# Designing a minibinder against bacteriohemerythrin

A tyrosine on one of the helices of bacteriohemerythrin from Accumulibacter sp. lies at the centre of this binding site, with nonpolar side chains nearby and charged ones around the rim. Facing it is a helical minibinder of 91 residues.

Target sequence: MELYVAGQLPEALLVGVPDIDQQHEEIFNRISLLKAQCLESGFAAVEGFADVLELFAQHFATEQMLAEEAAIDFGEHASIHQDTLRILYKALSDALAGDQDVYSLLRYAEYWFERHIGEDDRLFASALSAANGRHTSQQRRPLSSSFSAHA

Starting binder: SIKEELEKVMKGLFNIFKDIDDPEILIKKLKKIKKMLKKIYEESGDEDLKKIIELIEKLIKEVKEEESSPEEYMAMLEKIHKMLRRVLRRQ

The predicted pose of the binder on its target:
Amino acid sequence: MELYVAGQLPEALLVGVPDIDQQHEEIFNRISLLKAQCLESGFAAVEGFADVLELFAQHFATEQMLAEEAAIDFGEHASIHQDTLRILYKALSDALAGDQDVYSLLRYAEYWFERHIGEDDRLFASALSAANGRHTSQQRRPLSSSFSAHA
Amino acid sequence: SIKEELEKVMKGLFNIFKDIDDPEILIKKLKKIKKMLKKIYEESGDEDLKKIIELIEKLIKEVKEEESSPEEYMAMLEKIHKMLRRVLRRQ
Repeated sequence: MELYVAGQLPEALLVGVPDIDQQHEEIFNRISLLKAQCLESGFAAVEGFADVLELFAQHFATEQMLAEEAAIDFGEHASIHQDTLRILYKALSDALAGDQDVYSLLRYAEYWFERHIGEDDRLFASALSAANGRHTSQQRRPLSSSFSAHA
Repeated sequence: SIKEELEKVMKGLFNIFKDIDDPEILIKKLKKIKKMLKKIYEESGDEDLKKIIELIEKLIKEVKEEESSPEEYMAMLEKIHKMLRRVLRRQ
């Protein structure tokens, strides 16, 4: 089993936008705590999964606001957010009715969020950096610009 | 209805994520999902379901042959889930 220890995100998951990285870290910490509680007690709290979904929604709202402030086209990214929340809130409803295993949902949310960060949020962070570069005119880039994809 | 049957498949897909580390259970559940999708394909004729069935068959083979990691199996499951969400949206 892959165990995420409460603390800082691995460098590979950082996208280089402090508010976004903090929210990413909070979400992974919450999921890791809930998974550990479930494995220790044999009990998976539906309310804990609901809290994760509220953190997702708050995080998605932050990204939407940043995209609007930077005049970045966020339509496809927002559609991904909407589709995912719709499916997960349906799954939460099923879990409340006893028809869906919460531990399985936590495993899915953790995996989905990791991929979402690496694919969608990293591209968004790069677009934010590019938008700032356009506003500061034709800035020279460092010759040794990092291949590490923080932006 | 086809929508109700697809919703049952979606629940089954979510429930597989806890078993990603147990190849025997994973294969058994994937075969059950495949059977459900084949029935829906016969009823609907939706060619996207045929593509999803082919991906499930590929995943079963990779798990049986131990060619991939649990992370790679989860990636394939998410792709299957995403494609199925698109089919369900059309219902």

All structures and outcomes here come from computer prediction, and none has been checked by experiment.

At the start, the binder's helix 1 lays Phe14 against the target's Ile87, Leu88, Ala91, Gln100, Leu105 and that central tyrosine, Tyr108. Binder helix 4 runs past the target's Tyr111, Tyr108 and Asp83. Each trial mutates the current lead, the best binder so far, and is compared with it.

## Helix 1 and the adjoining loop

What do K11L and F17I do together? Computed binding goes down sharply. In the starting binder, Lys11 rests on the target's Asp94 and Phe17 on its Tyr108. The variant, which gives up a charge and an aromatic ring, cannot be placed reliably on the target, so neither mutation can be singled out. Both are dropped.

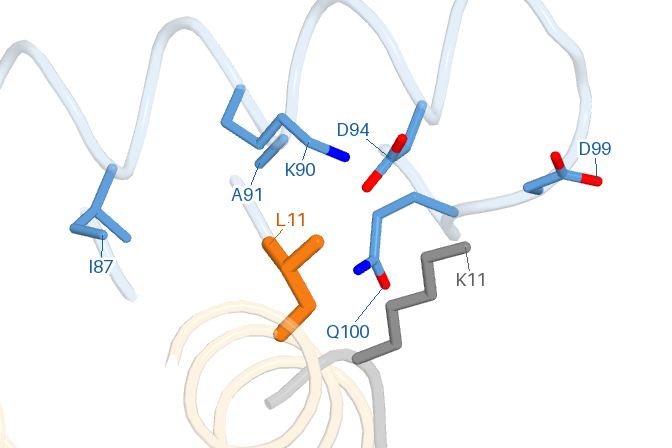
K11L near the target's Asp94, Asp99 and Gln100, with the old side chain gray, the new one orange and target residues blue. The close-ups each come from a single predicted structure, whose polar contacts are dashed; the discussion ignores those that don't recur across predictions.

Does E4D, which shortens an acidic side chain early in helix 1, matter? It is predicted to be harmless, with no real gain. Neither residue makes lasting contact with the target. Farther away, the binder's Glu78 and Lys82 form salt bridges with the target's Arg115 and Glu119, to no evident benefit. The starting design remains the current lead.

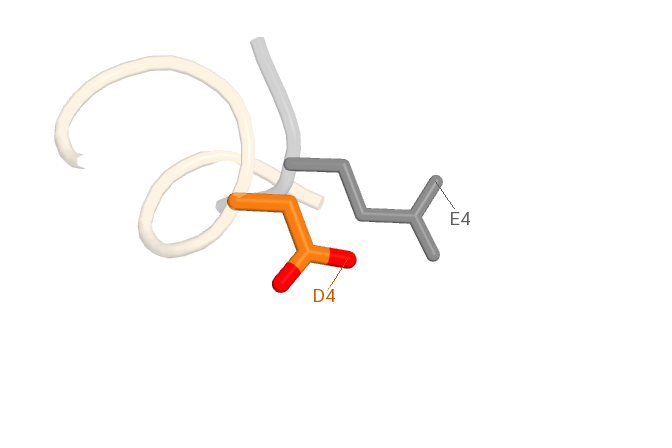
E4D, with no target residue near enough to be drawn.

How does the binder fare with F17M and D21E? It scores far above the starting design and becomes the current lead. Where Phe17 touched only the target's Tyr108, Met17 lies along Ser104, Arg107 and Tyr108, with a backbone hydrogen bond to Arg107. In the binder's loop, Glu21 keeps the salt bridge that Asp21 made to the same arginine. A flexible methionine may follow this surface better than a rigid ring, although the longer acid could share the credit.

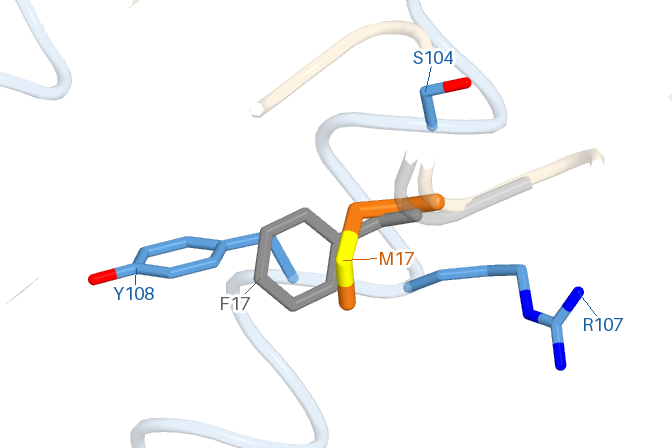
F17M beside the target's Ser104, Arg107 and Tyr108.

## Helix 4 and its neighbours

What happens when H81F swaps one ring for another on helix 4? The mutation is predicted to be helpful and is carried forward. Both histidine and phenylalanine sit against the target's Tyr108, but the less polar ring probably costs less to bury there. Along the same helix, the binder's Arg85 now touches the target's Asp83, and Arg89 gains a hydrogen bond to the target's Ser79.

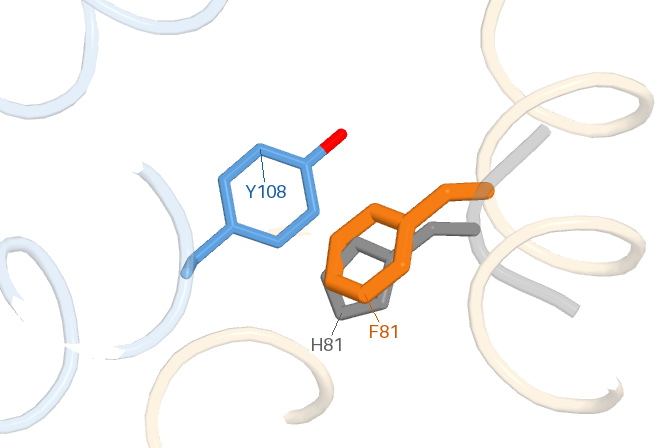
H81F next to the target's Tyr108.

What about N15F with F81V? The pair is computed to be strongly unfavorable and is discarded. In the current lead, Asn15 hydrogen-bonds to the target's Gln100 and Phe81 leans on its Tyr108. The variant has no dependable bound structure. Valine may be too short to reach the tyrosine, or a ring may fit poorly beside the target's polar loop.

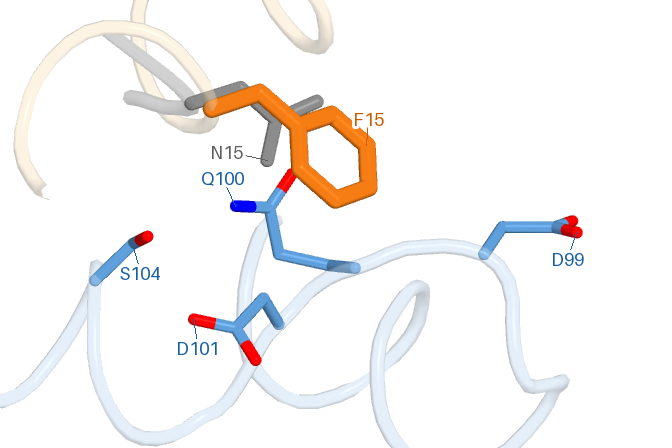
N15F near the target's Asp99, Gln100, Asp101 and Ser104.

What does a negative charge do in M74E? Computed binding goes down, so the binder keeps its methionine. Met74 nestles against the target's Met1 and Tyr111. Glu74 stays on Tyr111 and forms a salt bridge with the target's Arg107, but leaves Met1, while the binder's Lys82 loses its bridge to the target's Glu119. In this setting, the new ion pair apparently fails to repay what is lost.

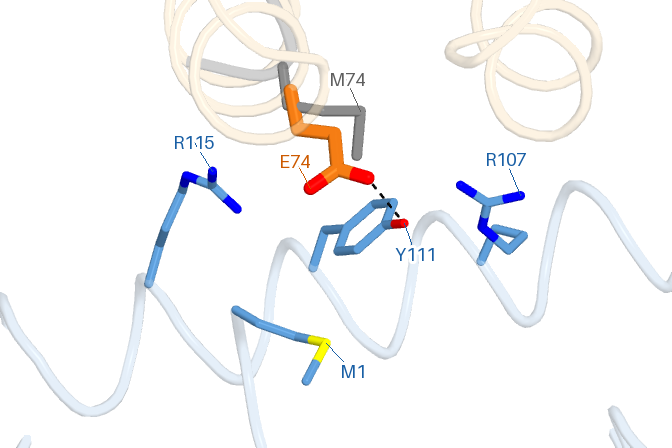
M74E among the target's Met1, Arg107, Tyr111 and Arg115.

How do E71D and R89H, at opposite ends of helix 4, affect the design? It scores below the current lead, and neither is kept. Glu71 only grazed the target's Met1 and Tyr111, whereas Asp71 hydrogen-bonds to the Met1 backbone. Arg89 had a salt bridge to the target's Asp83 and a hydrogen bond to its Ser79, but the shorter, mostly neutral His89 merely brushes Asp83 and Arg86. Losing the arginine is the likelier cause, though it is not tested alone.

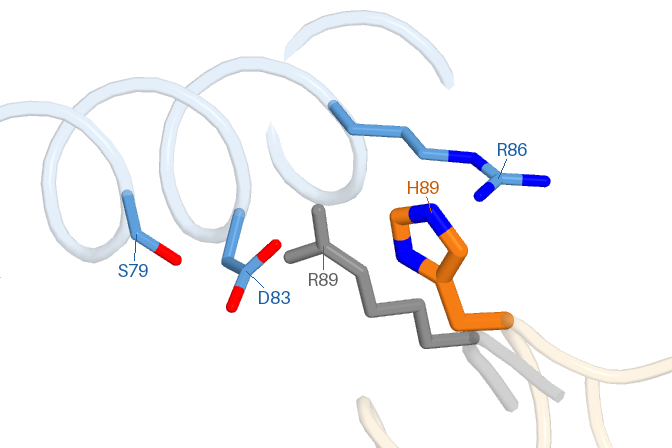
R89H near the target's Ser79, Asp83 and Arg86.

## Both helices around the target's Tyr108

What follows from M17L and K18E? Together they are predicted to be harmful and are set aside. Leu17 still touches the target's Ser104 and Tyr108 but lacks methionine's packing and backbone hydrogen bond with Arg107. Lys18 lay against the target's Tyr103, while Glu18 sits close to its Asp101, which carries the same charge. Repulsion and the lost arginine contact are both plausible costs.

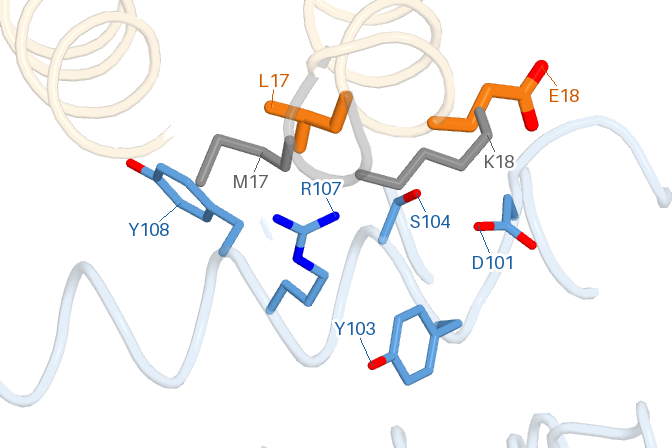
M17L and K18E beside the target's Asp101, Tyr103, Ser104, Arg107 and Tyr108.

Where do F81L and R85F leave the binder? Computed binding holds about steady, and the current lead stays. Leu81 keeps the contact that phenylalanine had with the target's Tyr108 and adds Ile87. Arg85 lay on the target's Asp83 and Ile87 and hydrogen-bonded to Tyr108, whereas Phe85 settles against Arg86, Ile87 and Lys90. The new packing may offset the missing hydrogen bond.

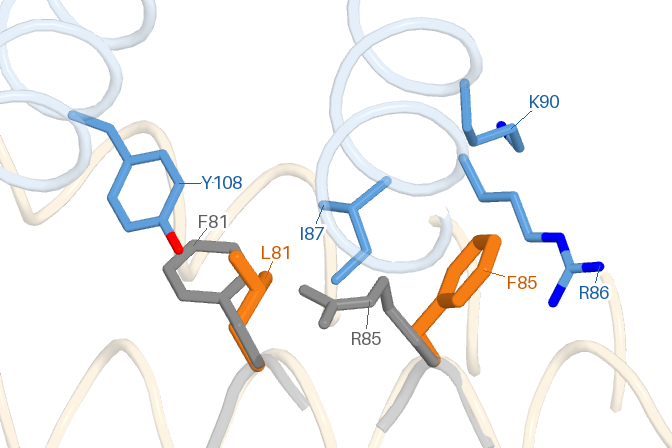
R85F and F81L with the target's Arg86, Ile87, Lys90 and Tyr108, the old binder overlaid on the new pose.

And if F81L is paired with E7D? This combination is computed to be unfavorable and is dropped. Binder position 7 only skims the target's Lys90 with either acid. Leu81 now has no stable target contact, where phenylalanine met Tyr108, and the binder's Phe14 slips off the target's Leu88 and Ala91. Taken with the previous trial, this suggests that leucine's fit at 81 depends on its surroundings.

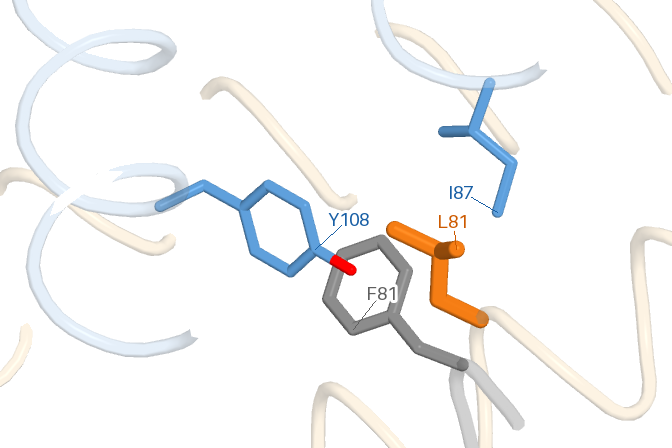
F81L near the target's Ile87 and Tyr108.

What comes of M17K together with E78L? The variant scores far below the current lead and is abandoned, with no trustworthy pose to inspect. Binder Met17 had rested on the target's Ser104, Arg107 and Tyr108, and binder Glu78 had hydrogen-bonded to that tyrosine. Lysine would bring a positive charge toward Arg107, and leucine cannot accept a hydrogen bond from the tyrosine's hydroxyl. Either could contribute.

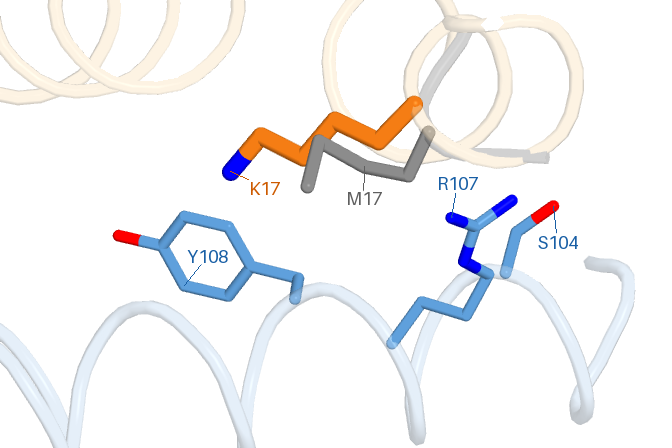
M17K by the target's Ser104, Arg107 and Tyr108, with the variant overlaid on the earlier design's pose.

How does M74E behave alongside R85K? The pair is predicted to be harmless but no advance, so it is not adopted. Glu74 leaves the target's Met1 but stays on Tyr111, with a backbone hydrogen bond to it. Lys85 preserves arginine's contacts with the target's Asp83, Ile87 and Tyr108 and adds a hydrogen bond to Thr84. Since M74E alone scores below the current lead, the lysine may be compensating.

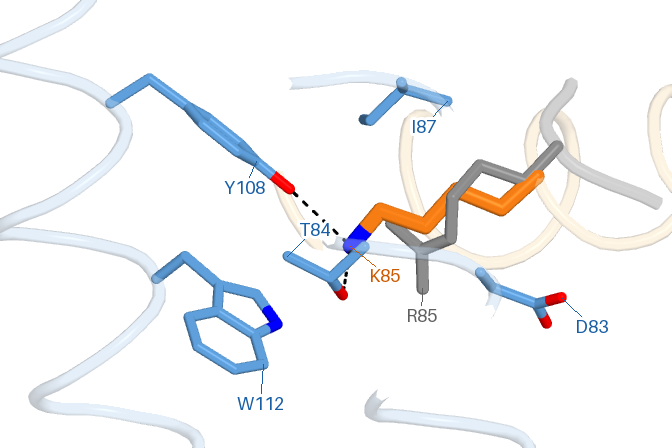
R85K among the target's Asp83, Thr84, Ile87, Tyr108 and Trp112.

## The rim and the centre of the site

What is the effect of K3L and M10L on helix 1? Computed binding goes up, and this variant becomes the current lead. Lys3 had no regular partner, while Leu3 lightly touches the target's Arg86. Leu10 sits on the target's Ile87 as methionine did. The binder's Leu88 gains a backbone hydrogen bond to Arg86, though its Asn15 loses the bond to the target's Gln100. These modest shifts do not clearly explain the gain or show which mutation provides it.

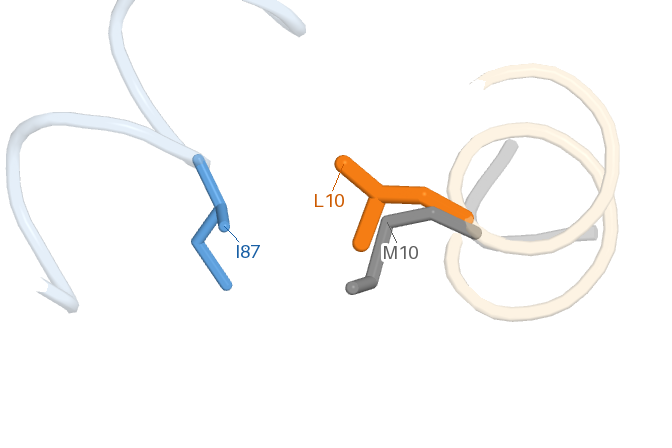
M10L against the target's Ile87.

What if M74E comes with E78N? The mutations are predicted to be very harmful and are rejected. Glu74 retains methionine's contact with the target's Tyr111 and again pairs with Arg107. Glu78 touched both target tyrosines and hydrogen-bonded to Tyr108, but the shorter Asn78 reaches only Tyr111. Changing both of these helix 4 positions at once may loosen the fit over the tyrosines.

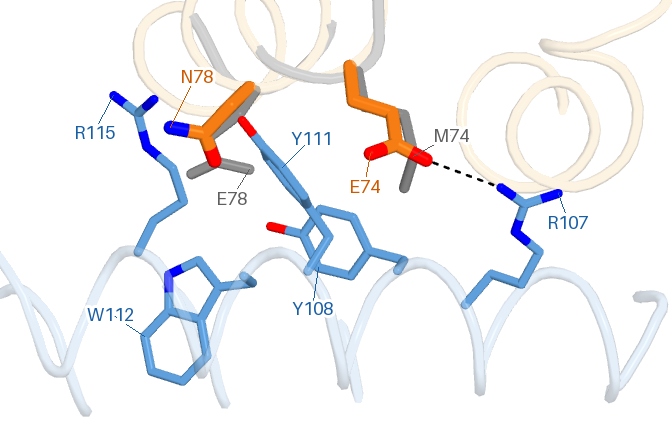
E78N and M74E near the target's Arg107, Tyr108, Tyr111 and Arg115.

What does K11L do on its own? It scores level with the current lead, which keeps its lysine. Lys11 touches the target's Asp94 and Asp99, and Leu11 only Asp94, while the binder's Leu10 picks up the target's Lys90. The charge seems dispensable here. That casts suspicion on F17I in the first trial, although the binder has changed since then.

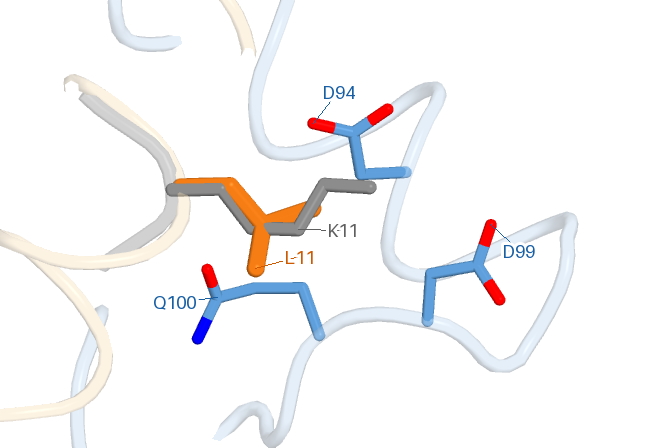
K11L beside the target's Asp94, Asp99 and Gln100.

How about L3E and E71W, both at the edge of the interface? Computed binding falls steeply, and both are discarded. Glu3 loses leucine's faint contact with the target's Arg86, and the bulky Trp71 skirts the target's Tyr111 just as glutamate did. Elsewhere, the binder's Glu78, Leu88 and Arg89 lose contacts with the target's Tyr111, Arg86 and Ser79, respectively. Helix 4 may sit less well, but the mutated residues' own contacts hardly explain so large a drop.

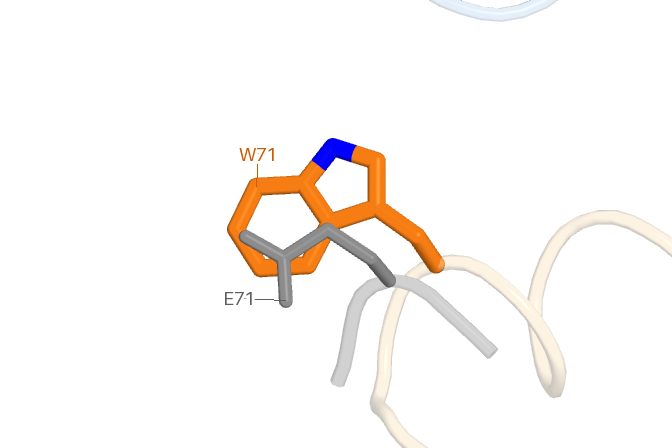
E71W, with no target residue within drawing range.

What do the methionines of K18M and L77M bring? The change is computed to be highly unfavorable and is not kept. Binder Lys18 lay on the target's Tyr103, whereas binder Leu77 had no consistent target contact. No convincing complex emerges, so the cause is uncertain. The lysine's charge may matter near the target's acidic loop, or Leu77 may support the binder's own fold.

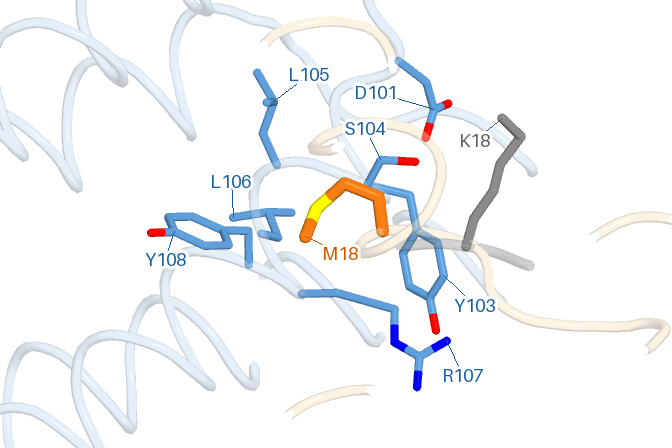
K18M near the target's Asp101, Tyr103 and Ser104, with the variant superimposed on the earlier design's pose.

How does M17I fare with E78N? Computed binding is essentially unchanged, and the current lead stands. Ile17 covers the target's Ser104, Arg107 and Tyr108 as methionine did, without the backbone hydrogen bond. Asn78 again keeps the target's Tyr111 and gives up glutamate's contacts with Tyr108. Both residues also appear in variants that score far below their leads, so their effects seem to depend on the rest of the binder.

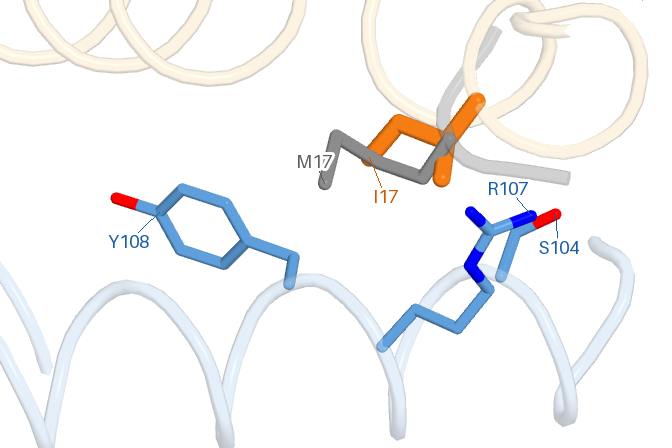
M17I against the target's Ser104, Arg107 and Tyr108.

## What this target wants from a binder

The best design overall carries K3L, M10L, F17M, D21E and H81F. It scores far above the start, and its interface is predicted with confidence.

Final binder: SILEELEKVLKGLFNIMKDIEDPEILIKKLKKIKKMLKKIYEESGDEDLKKIIELIEKLIKEVKEEESSPEEYMAMLEKIFKMLRRVLRRQ

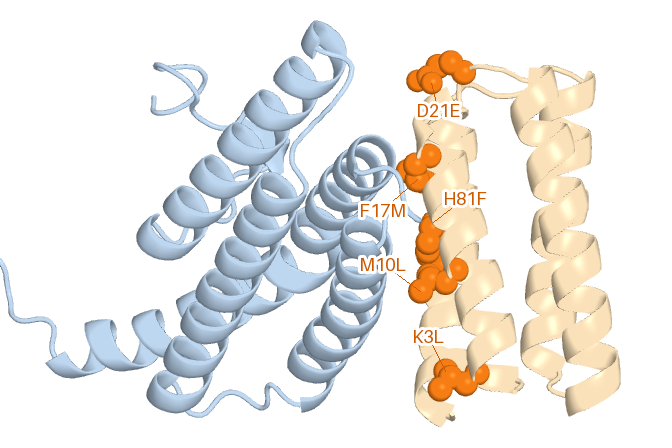
The whole final complex, with the target pale blue, the binder pale orange and side chains that differ from the start as orange spheres.

The predictions favor nonpolar cover around the target's Tyr108 and Ile87. Binder Phe14 spans both, though it is never varied, and Leu10 adds to the packing on Ile87. At binder position 81, phenylalanine is preferred to histidine, the only gain traced to a single mutation. Position 17 suits methionine, or in some settings isoleucine, and Met74 is the safer partner for the target's Tyr111.

Around this core, the predictions favor long polar side chains on the binder: Glu21 for the target's Arg107, Arg89 for its Asp83 and Ser79, and Lys18 on its Tyr103. Binder Glu78 and Arg85 hydrogen-bond to Tyr108, yet each can be replaced in certain combinations, and positions 4 and 11 tolerate the substitutions tried alone.

The predictions argue against trading binder Met74 for an acid on its own. More tentatively, because the evidence comes from paired mutations, they discourage an acid near the target's Asp101, a positive charge facing its Arg107, and shorter side chains at binder positions 81 and 89.